The target was a DUF3768 domain-containing protein from Stappiaceae.

Target sequence: MPDDDDYKMTPEALALLIGLKPSRERPRQYIVENVPDEERPEAIAQINDIFRNTLIGGRAFITQGIQALPEEDQAKIVDAVRTFRDFRKGDDPHGERDFGWFMFGTEKIYWKIDYYEDDQMEAGAEDPLVPKTYRVLTIMTGEEY

Starting minibinder sequence: MDIENMSKEELKEEVEKLLEELKEIKENTDNEDVKYIVDLIFEGLNLPGVGKESLQYIIRFLRLVIEFNEEIEKQ

Structure prediction before any mutation:
Amino acid sequence: MPDDDDYKMTPEALALLIGLKPSRERPRQYIVENVPDEERPEAIAQINDIFRNTLIGGRAFITQGIQALPEEDQAKIVDAVRTFRDFRKGDDPHGERDFGWFMFGTEKIYWKIDYYEDDQMEAGAEDPLVPKTYRVLTIMTGEEY
Amino acid sequence: MDIENMSKEELKEEVEKLLEELKEIKENTDNEDVKYIVDLIFEGLNLPGVGKESLQYIIRFLRLVIEFNEEIEKQ
């Protein structure tokens, strides 16, 4: 059983996901503007954890390589991505938890999160802490990575 | 409630219960941030094929949103 303390959700992460801040000056932008540089990687990571586990705040895509597998295996792979916890320094050097991989049988499965300004996915977002950033989770085989 | 000992079926029932609570919250609130959170949940939440551990995470998330709304209402 996975340790539920490893992926704690915080009120701060929820606030960052939705850009909520009760402020008289700049409610939603204040949260983004006030995250110190040294705290930004973990703030990004916590939002990415919520998105990966729930798909709230974006959308997931599976590639043709994944779609070629039996439906039961596709579901297991997606669920393994949702609950992924094996972040290694070499794969996640900035601590943003936006990439990972694991073995499913003999198949190497990769996943990653990309950021867009909105759900049209026409322009990439440069700052994933900007409220309402649209996230895209892509799940793919090692051959497709 | 101890979700760690719930069956997958009990966890699904709990998610459905929490979603109904969130619908009621959206209908009764005038806070636009709360409406936005609830809308995001119903737009993005995808339950088919979800395993037991993922259901537990989703429940913790939904409960956090409900607690967040309760704190706003106390102001």

All structures and binding outcomes were computed predictions, not measurements.

## Step 1: F61V

The effect of F61V was to raise predicted binding. In binder helix 3, F61 had contacted target M9, L14, I50, T54 and I56, whereas valine reached only L14. Elsewhere, binder E53 gained a salt bridge with target R85, and binder L40 met target G57. The smaller side chain may have let neighbouring residues settle more favorably. The variant became the working design.

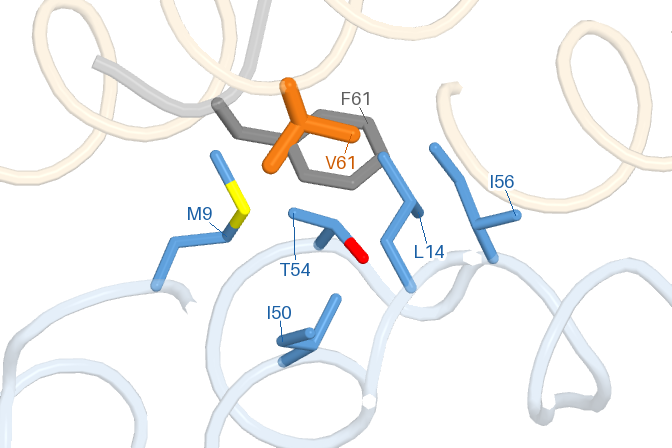
F61V, with the old side chain in gray, the new one in orange and target M9, L14, I50, T54 and I56 in blue. Throughout, dashed lines are the polar contacts of just the one model drawn; the text goes by what most predictions agree on, which may be fewer bonds.

## Step 2: L64P

Grafting L64P onto the working design greatly loosened its predicted grip. L64, in helix 3, had rested against target M9, P11 and L14; proline made no lasting contact, and the binder shifted. Proline lacks the amide hydrogen used in helical hydrogen bonds, so distortion may have compounded the loss of hydrophobic contact. L64 was retained.

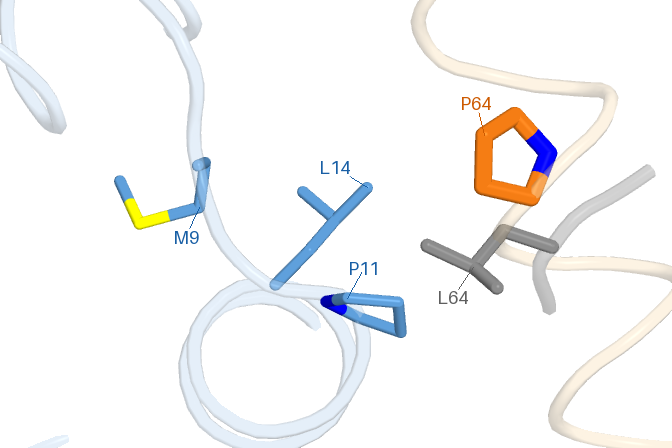
L64P beside target M9, P11 and L14.

## Step 3: V65K

Once V65K was introduced, the modelled interaction weakened. This helix 3 position exchanged target L14 for I18 and L20, and the binder moved, separating its L40 and I41 from target I56. A long, charged side chain probably suited this nonpolar patch poorly. The replacement was discarded.

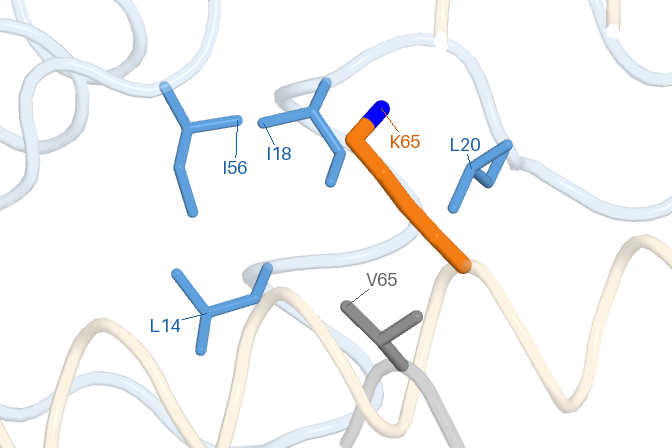
V65K with target L14, I18, L20 and I56.

## Step 4: V65F

With V65F, the binder was predicted to hold the target less firmly. Phenylalanine met target I18 instead of L14, and binder S54 lost its hydrogen bond to target D79. Because lysine had also left L14 and fared worse, size appeared to matter here as well as polarity. V65 was kept.

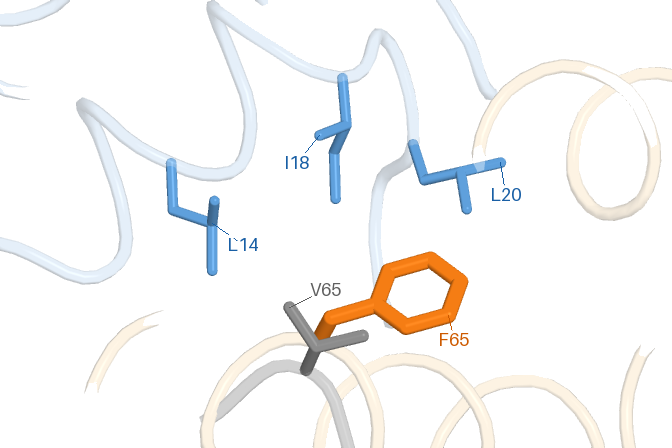
V65F near target L14, I18 and L20.

## Step 5: G44K

The G44K variant was computed to bind far less strongly than the working design. G44, at the end of helix 2, had grazed target T54, L55, I56 and G58. The variant could not be placed reliably on the target, so its contacts were unknown, although lysine plausibly lacked room. Glycine remained.

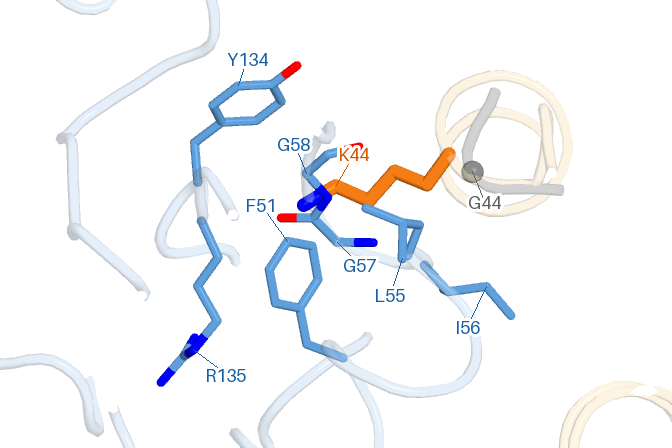
G44K laid onto the earlier design's pose, with target residues including L55, I56, G57, G58 and Y134.

## Step 6: E43I and G51H

Together, E43I and G51H sharply reduced predicted binding. In helix 2, E43 had made no consistent contact, and isoleucine only brushed target G58, R59 and Y134. In the following binder loop, histidine lay against target D79 but lacked the backbone hydrogen bond that G51 had made to it. That bond may have required a conformation favored by glycine, but neither replacement was tested alone. Both were dropped.

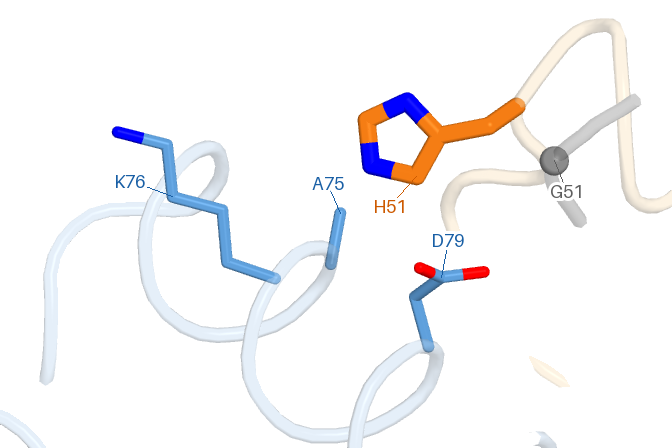
G51H beside target A75, K76 and D79.

## Step 7: N46S and V50A

Adding N46S and V50A to the working design improved its predicted grip. Both lay in the loop between helices 2 and 3. Position 46 had no stable contact before or after, while A50 settled against target R82, which valine had only skimmed. Smaller side chains may have eased the loop's approach, although their separate contributions were unresolved. Both were carried forward.

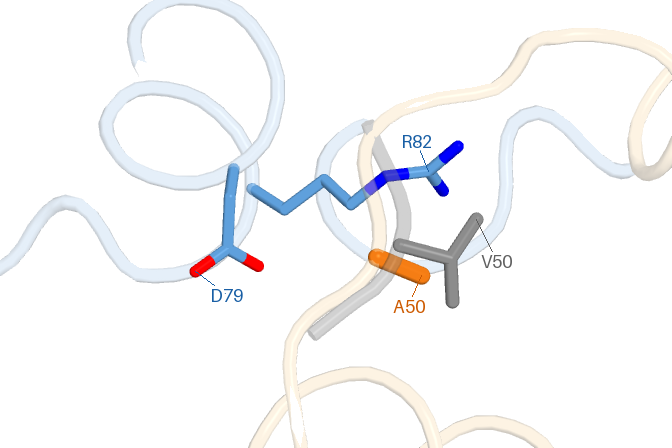
V50A with target D79 and R82.

## Step 8: P48E

On introduction of P48E, the computed interaction strengthened. This loop proline had only marginal contact with target V78 and R82, whereas E48 hydrogen-bonded to R82 through its backbone. The binder also shifted, bringing its Y36 against target I18 and K132. Release of the proline constraint may therefore have mattered more than the added charge. P48E entered the working design.

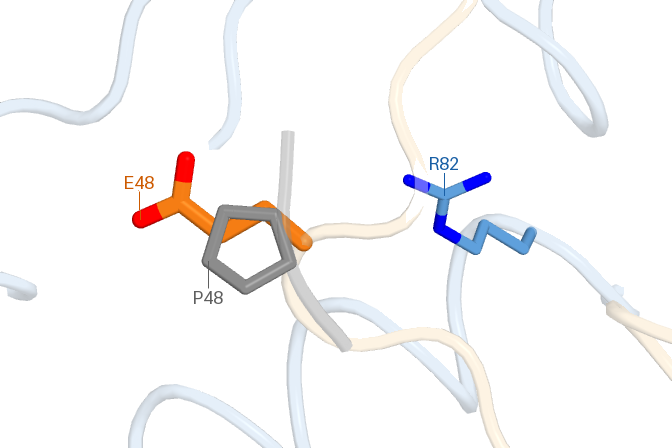
P48E next to target R82.

## Step 9: A50R and Y57R

With A50R and Y57R, the modelled binder held the target much less firmly. In helix 3, Y57 had contacted target M9, I50, N53 and T54; arginine kept only N53 of these and reached T83. Both new arginines hydrogen-bonded to target N53, but loop residue R50 lay close to target R82, and binder R57 close to target R52 and R85. Charge repulsion and lost aromatic packing were both plausible causes. Neither replacement was kept.

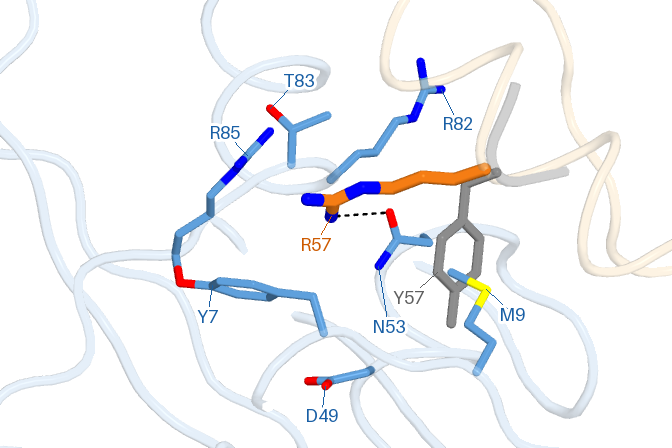
Y57R among target Y7, M9, D49, N53, R82, T83 and R85.

## Step 10: L47E

The L47E variant was predicted to bind about as strongly as the working design. Both leucine and glutamate made only glancing contact with target R82, and no salt bridge formed. This loop side chain apparently contributed little, and L47 stayed.

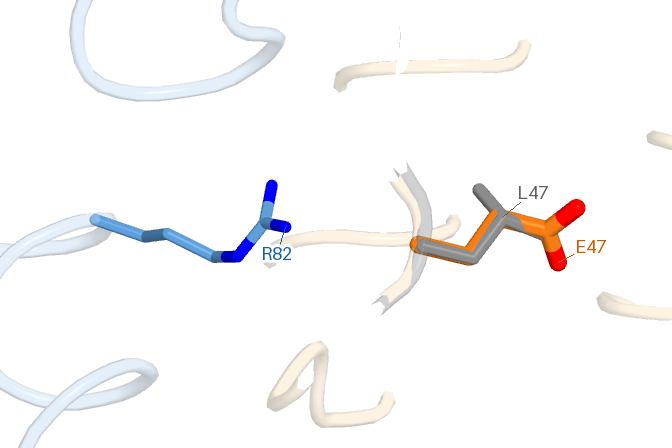
L47E near target R82.

## Step 11: L40M

L40M left predicted binding essentially as it was. In helix 2, leucine had contacted target I56 and G57, while methionine contacted I18 and I56. One nonpolar contact seemed to substitute for another. The replacement was not adopted.

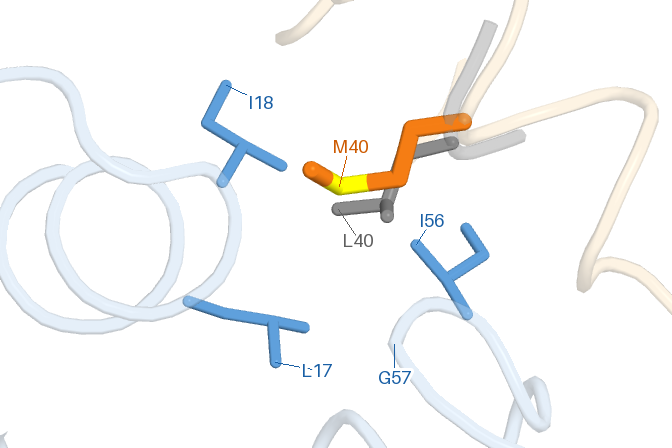
L40M with target L17, I18, I56 and G57.

## Step 12: Y36Q and L47F

Grafting Y36Q and L47F onto the working design left its computed grip about the same. In helix 2, Y36 had lain against target I18 and K132; glutamine instead hydrogen-bonded to K132, possibly compensating for the ring. In the loop, F47 remained as peripheral to target R82 as leucine had been. The pair was set aside.

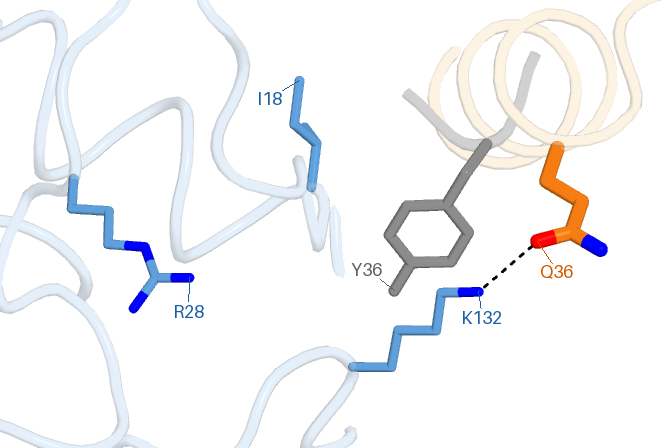
Y36Q beside target I18, R28 and K132.

## Step 13: E48I

After E48I was introduced, the predicted interaction persisted largely unaltered. Isoleucine preserved the loop's backbone hydrogen bond to target R82. This supported the inference that the gain in step 8 came from removing proline and did not require a negative charge. E48 was retained.

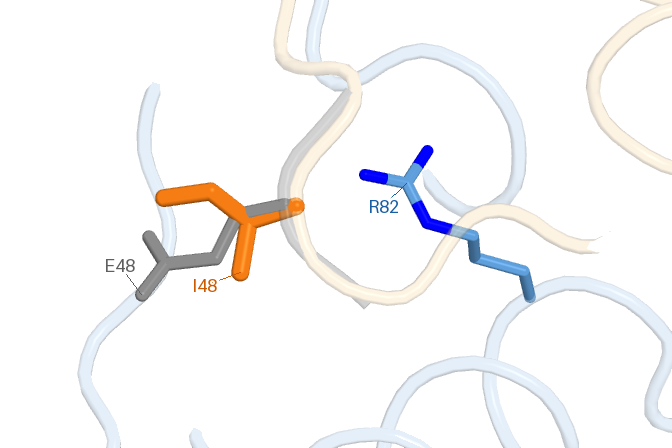
E48I next to target R82.

## Step 14: Y57W

With Y57W, the binder was expected to hold the target far less firmly. Tryptophan kept contact with target M9 and N53 but exchanged I50 and T54 for Y7 and K8. The larger ring apparently could not occupy the tyrosine site on the target helix. Arginine had lost I50 and T54 too, suggesting that these contacts mattered. Y57 stayed.

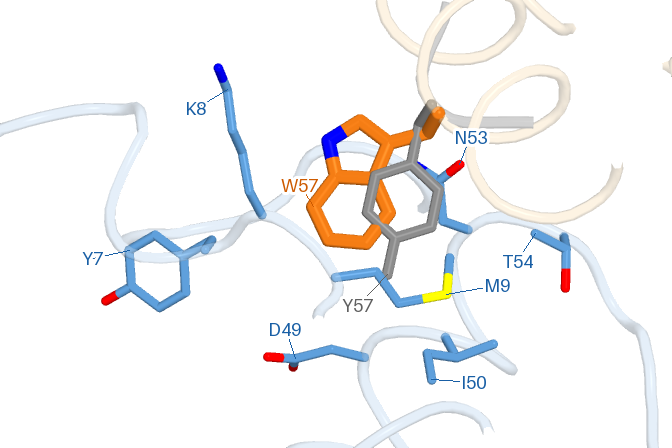
Y57W among target Y7, K8, M9, D49, I50, N53 and T54.

## Step 15: L40K

The L40K variant had about the same predicted affinity as the working design. Lysine left target I56 and G57, lay along I18 and hydrogen-bonded to the backbone of target L17 and P131. These polar partners may have offset the cost of bringing a charge to the interface. L40 was kept.

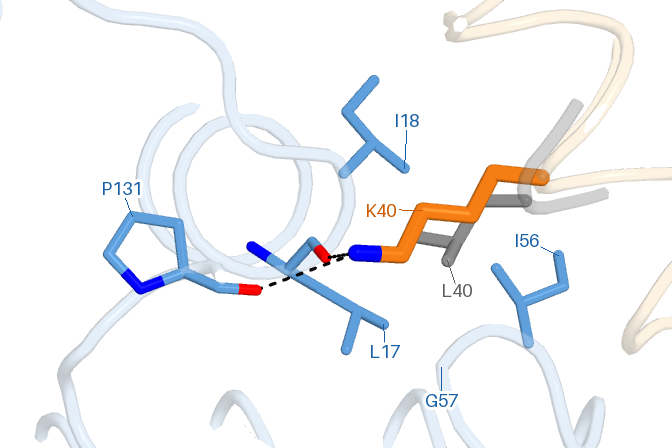
L40K with target L17, I18, I56, G57 and P131.

## Step 16: L64Y

L64Y made little difference to computed binding. Tyrosine maintained contact with target M9 and P11 while losing L14. Compared with proline in step 2, this suggested that the position accepted another large side chain if the helix and most of the packing survived. The working design was unchanged.

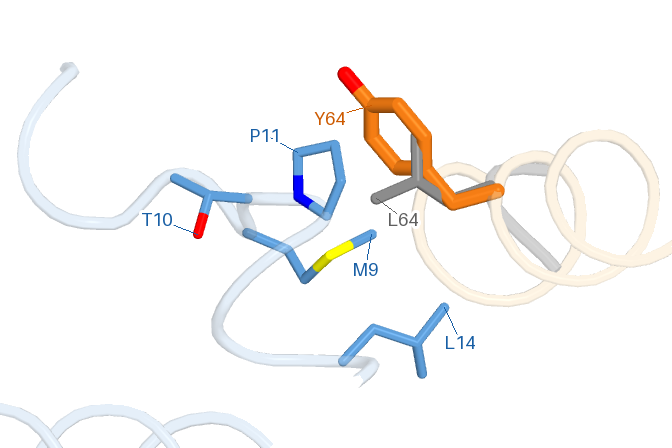
L64Y beside target M9, T10, P11 and L14.

## Step 17: I58L

Placing I58L in the working design loosened its predicted grip. Either isomer in helix 3 contacted target T54, so the direct contacts did not explain the result. Altered branching may have disturbed neighbours, since binder L45 lost target T54 and binder Y36 lost target I18. I58 was retained.

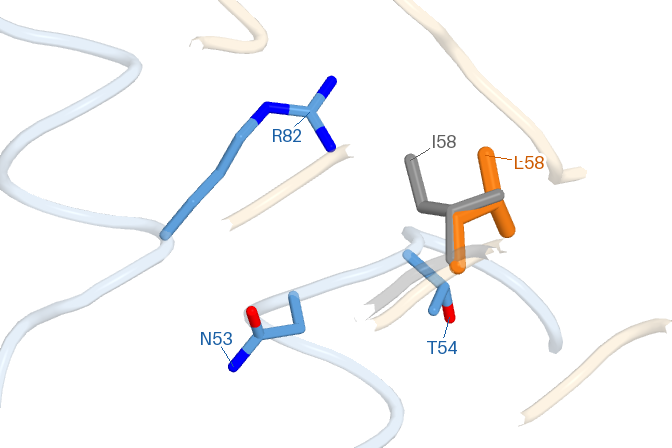
I58L near target N53, T54 and R82.

## Step 18: G44L

Once G44L was introduced, the modelled interaction weakened. Leucine pressed against target I56 and G57, in a stretch that glycine had only grazed, but binder Y36 lost target I18 and K132, and binder D33 lost target L20. Together with G44K, this suggested that bulk here hindered the seating of helix 2. The replacement was discarded.

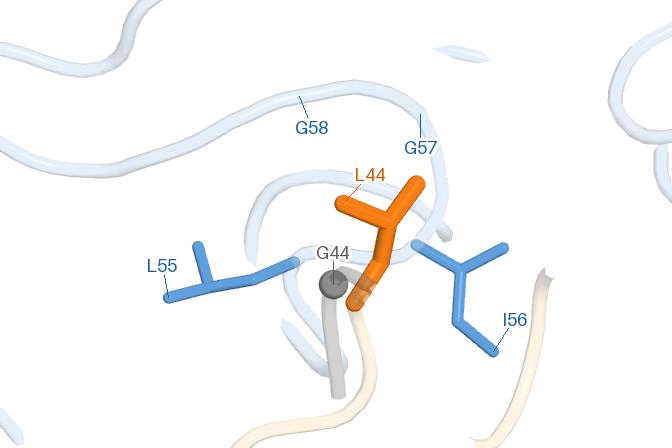
G44L with target L55, I56, G57 and G58.

## Final design and target preferences

The best design was the one reached in step 8, carrying F61V, N46S, V50A and P48E. It was predicted to bind far better than the starting design, and its interface was modelled with confidence.

Final sequence: MDIENMSKEELKEEVEKLLEELKEIKENTDNEDVKYIVDLIFEGLSLEGAGKESLQYIIRVLRLVIEFNEEIEKQ

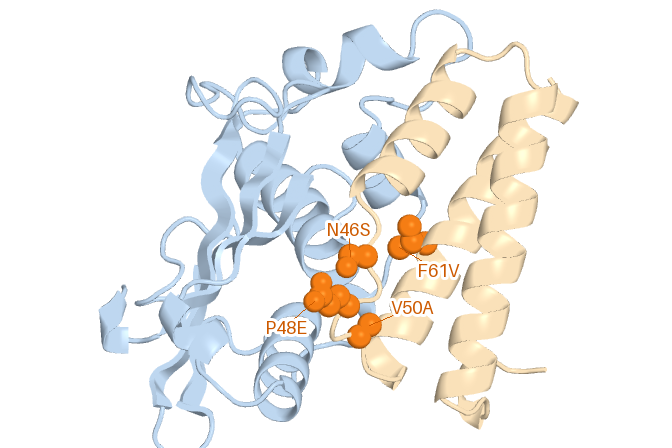
The final complex, with the target in pale blue, the binder in pale orange and side chains differing from the start as orange spheres.

The predictions favored a closely fitted, mostly nonpolar face on binder helix 3: tyrosine at 57 against target M9, I50, N53 and T54, isoleucine at 58 against T54, and compact valines at 61 and 65 near target M9 and L14. Binder position 64 accepted leucine or tyrosine. Binder E53 and S54 supplied polar contacts to target R85 and D79, respectively, but were never replaced.

The binder loop engaged target T54, D79 and R82 largely through backbone hydrogen bonds from positions 46, 48, 49 and 51. Here the predictions favored the small S46 and A50 as a pair, glutamate or isoleucine over proline at 48 and, less certainly, glycine at 51. Binder helix 2 covered target I18 and I56 through Y36, I37, L40 and I41 and fared best with glycine at 44, while binder positions 40 and 47 tolerated varied chemistry.

The predictions disfavored bulk at binder positions 44, 61 and 65, proline at 64, tryptophan at 57, leucine at 58, and paired arginines at 50 and 57 facing the target's own arginines.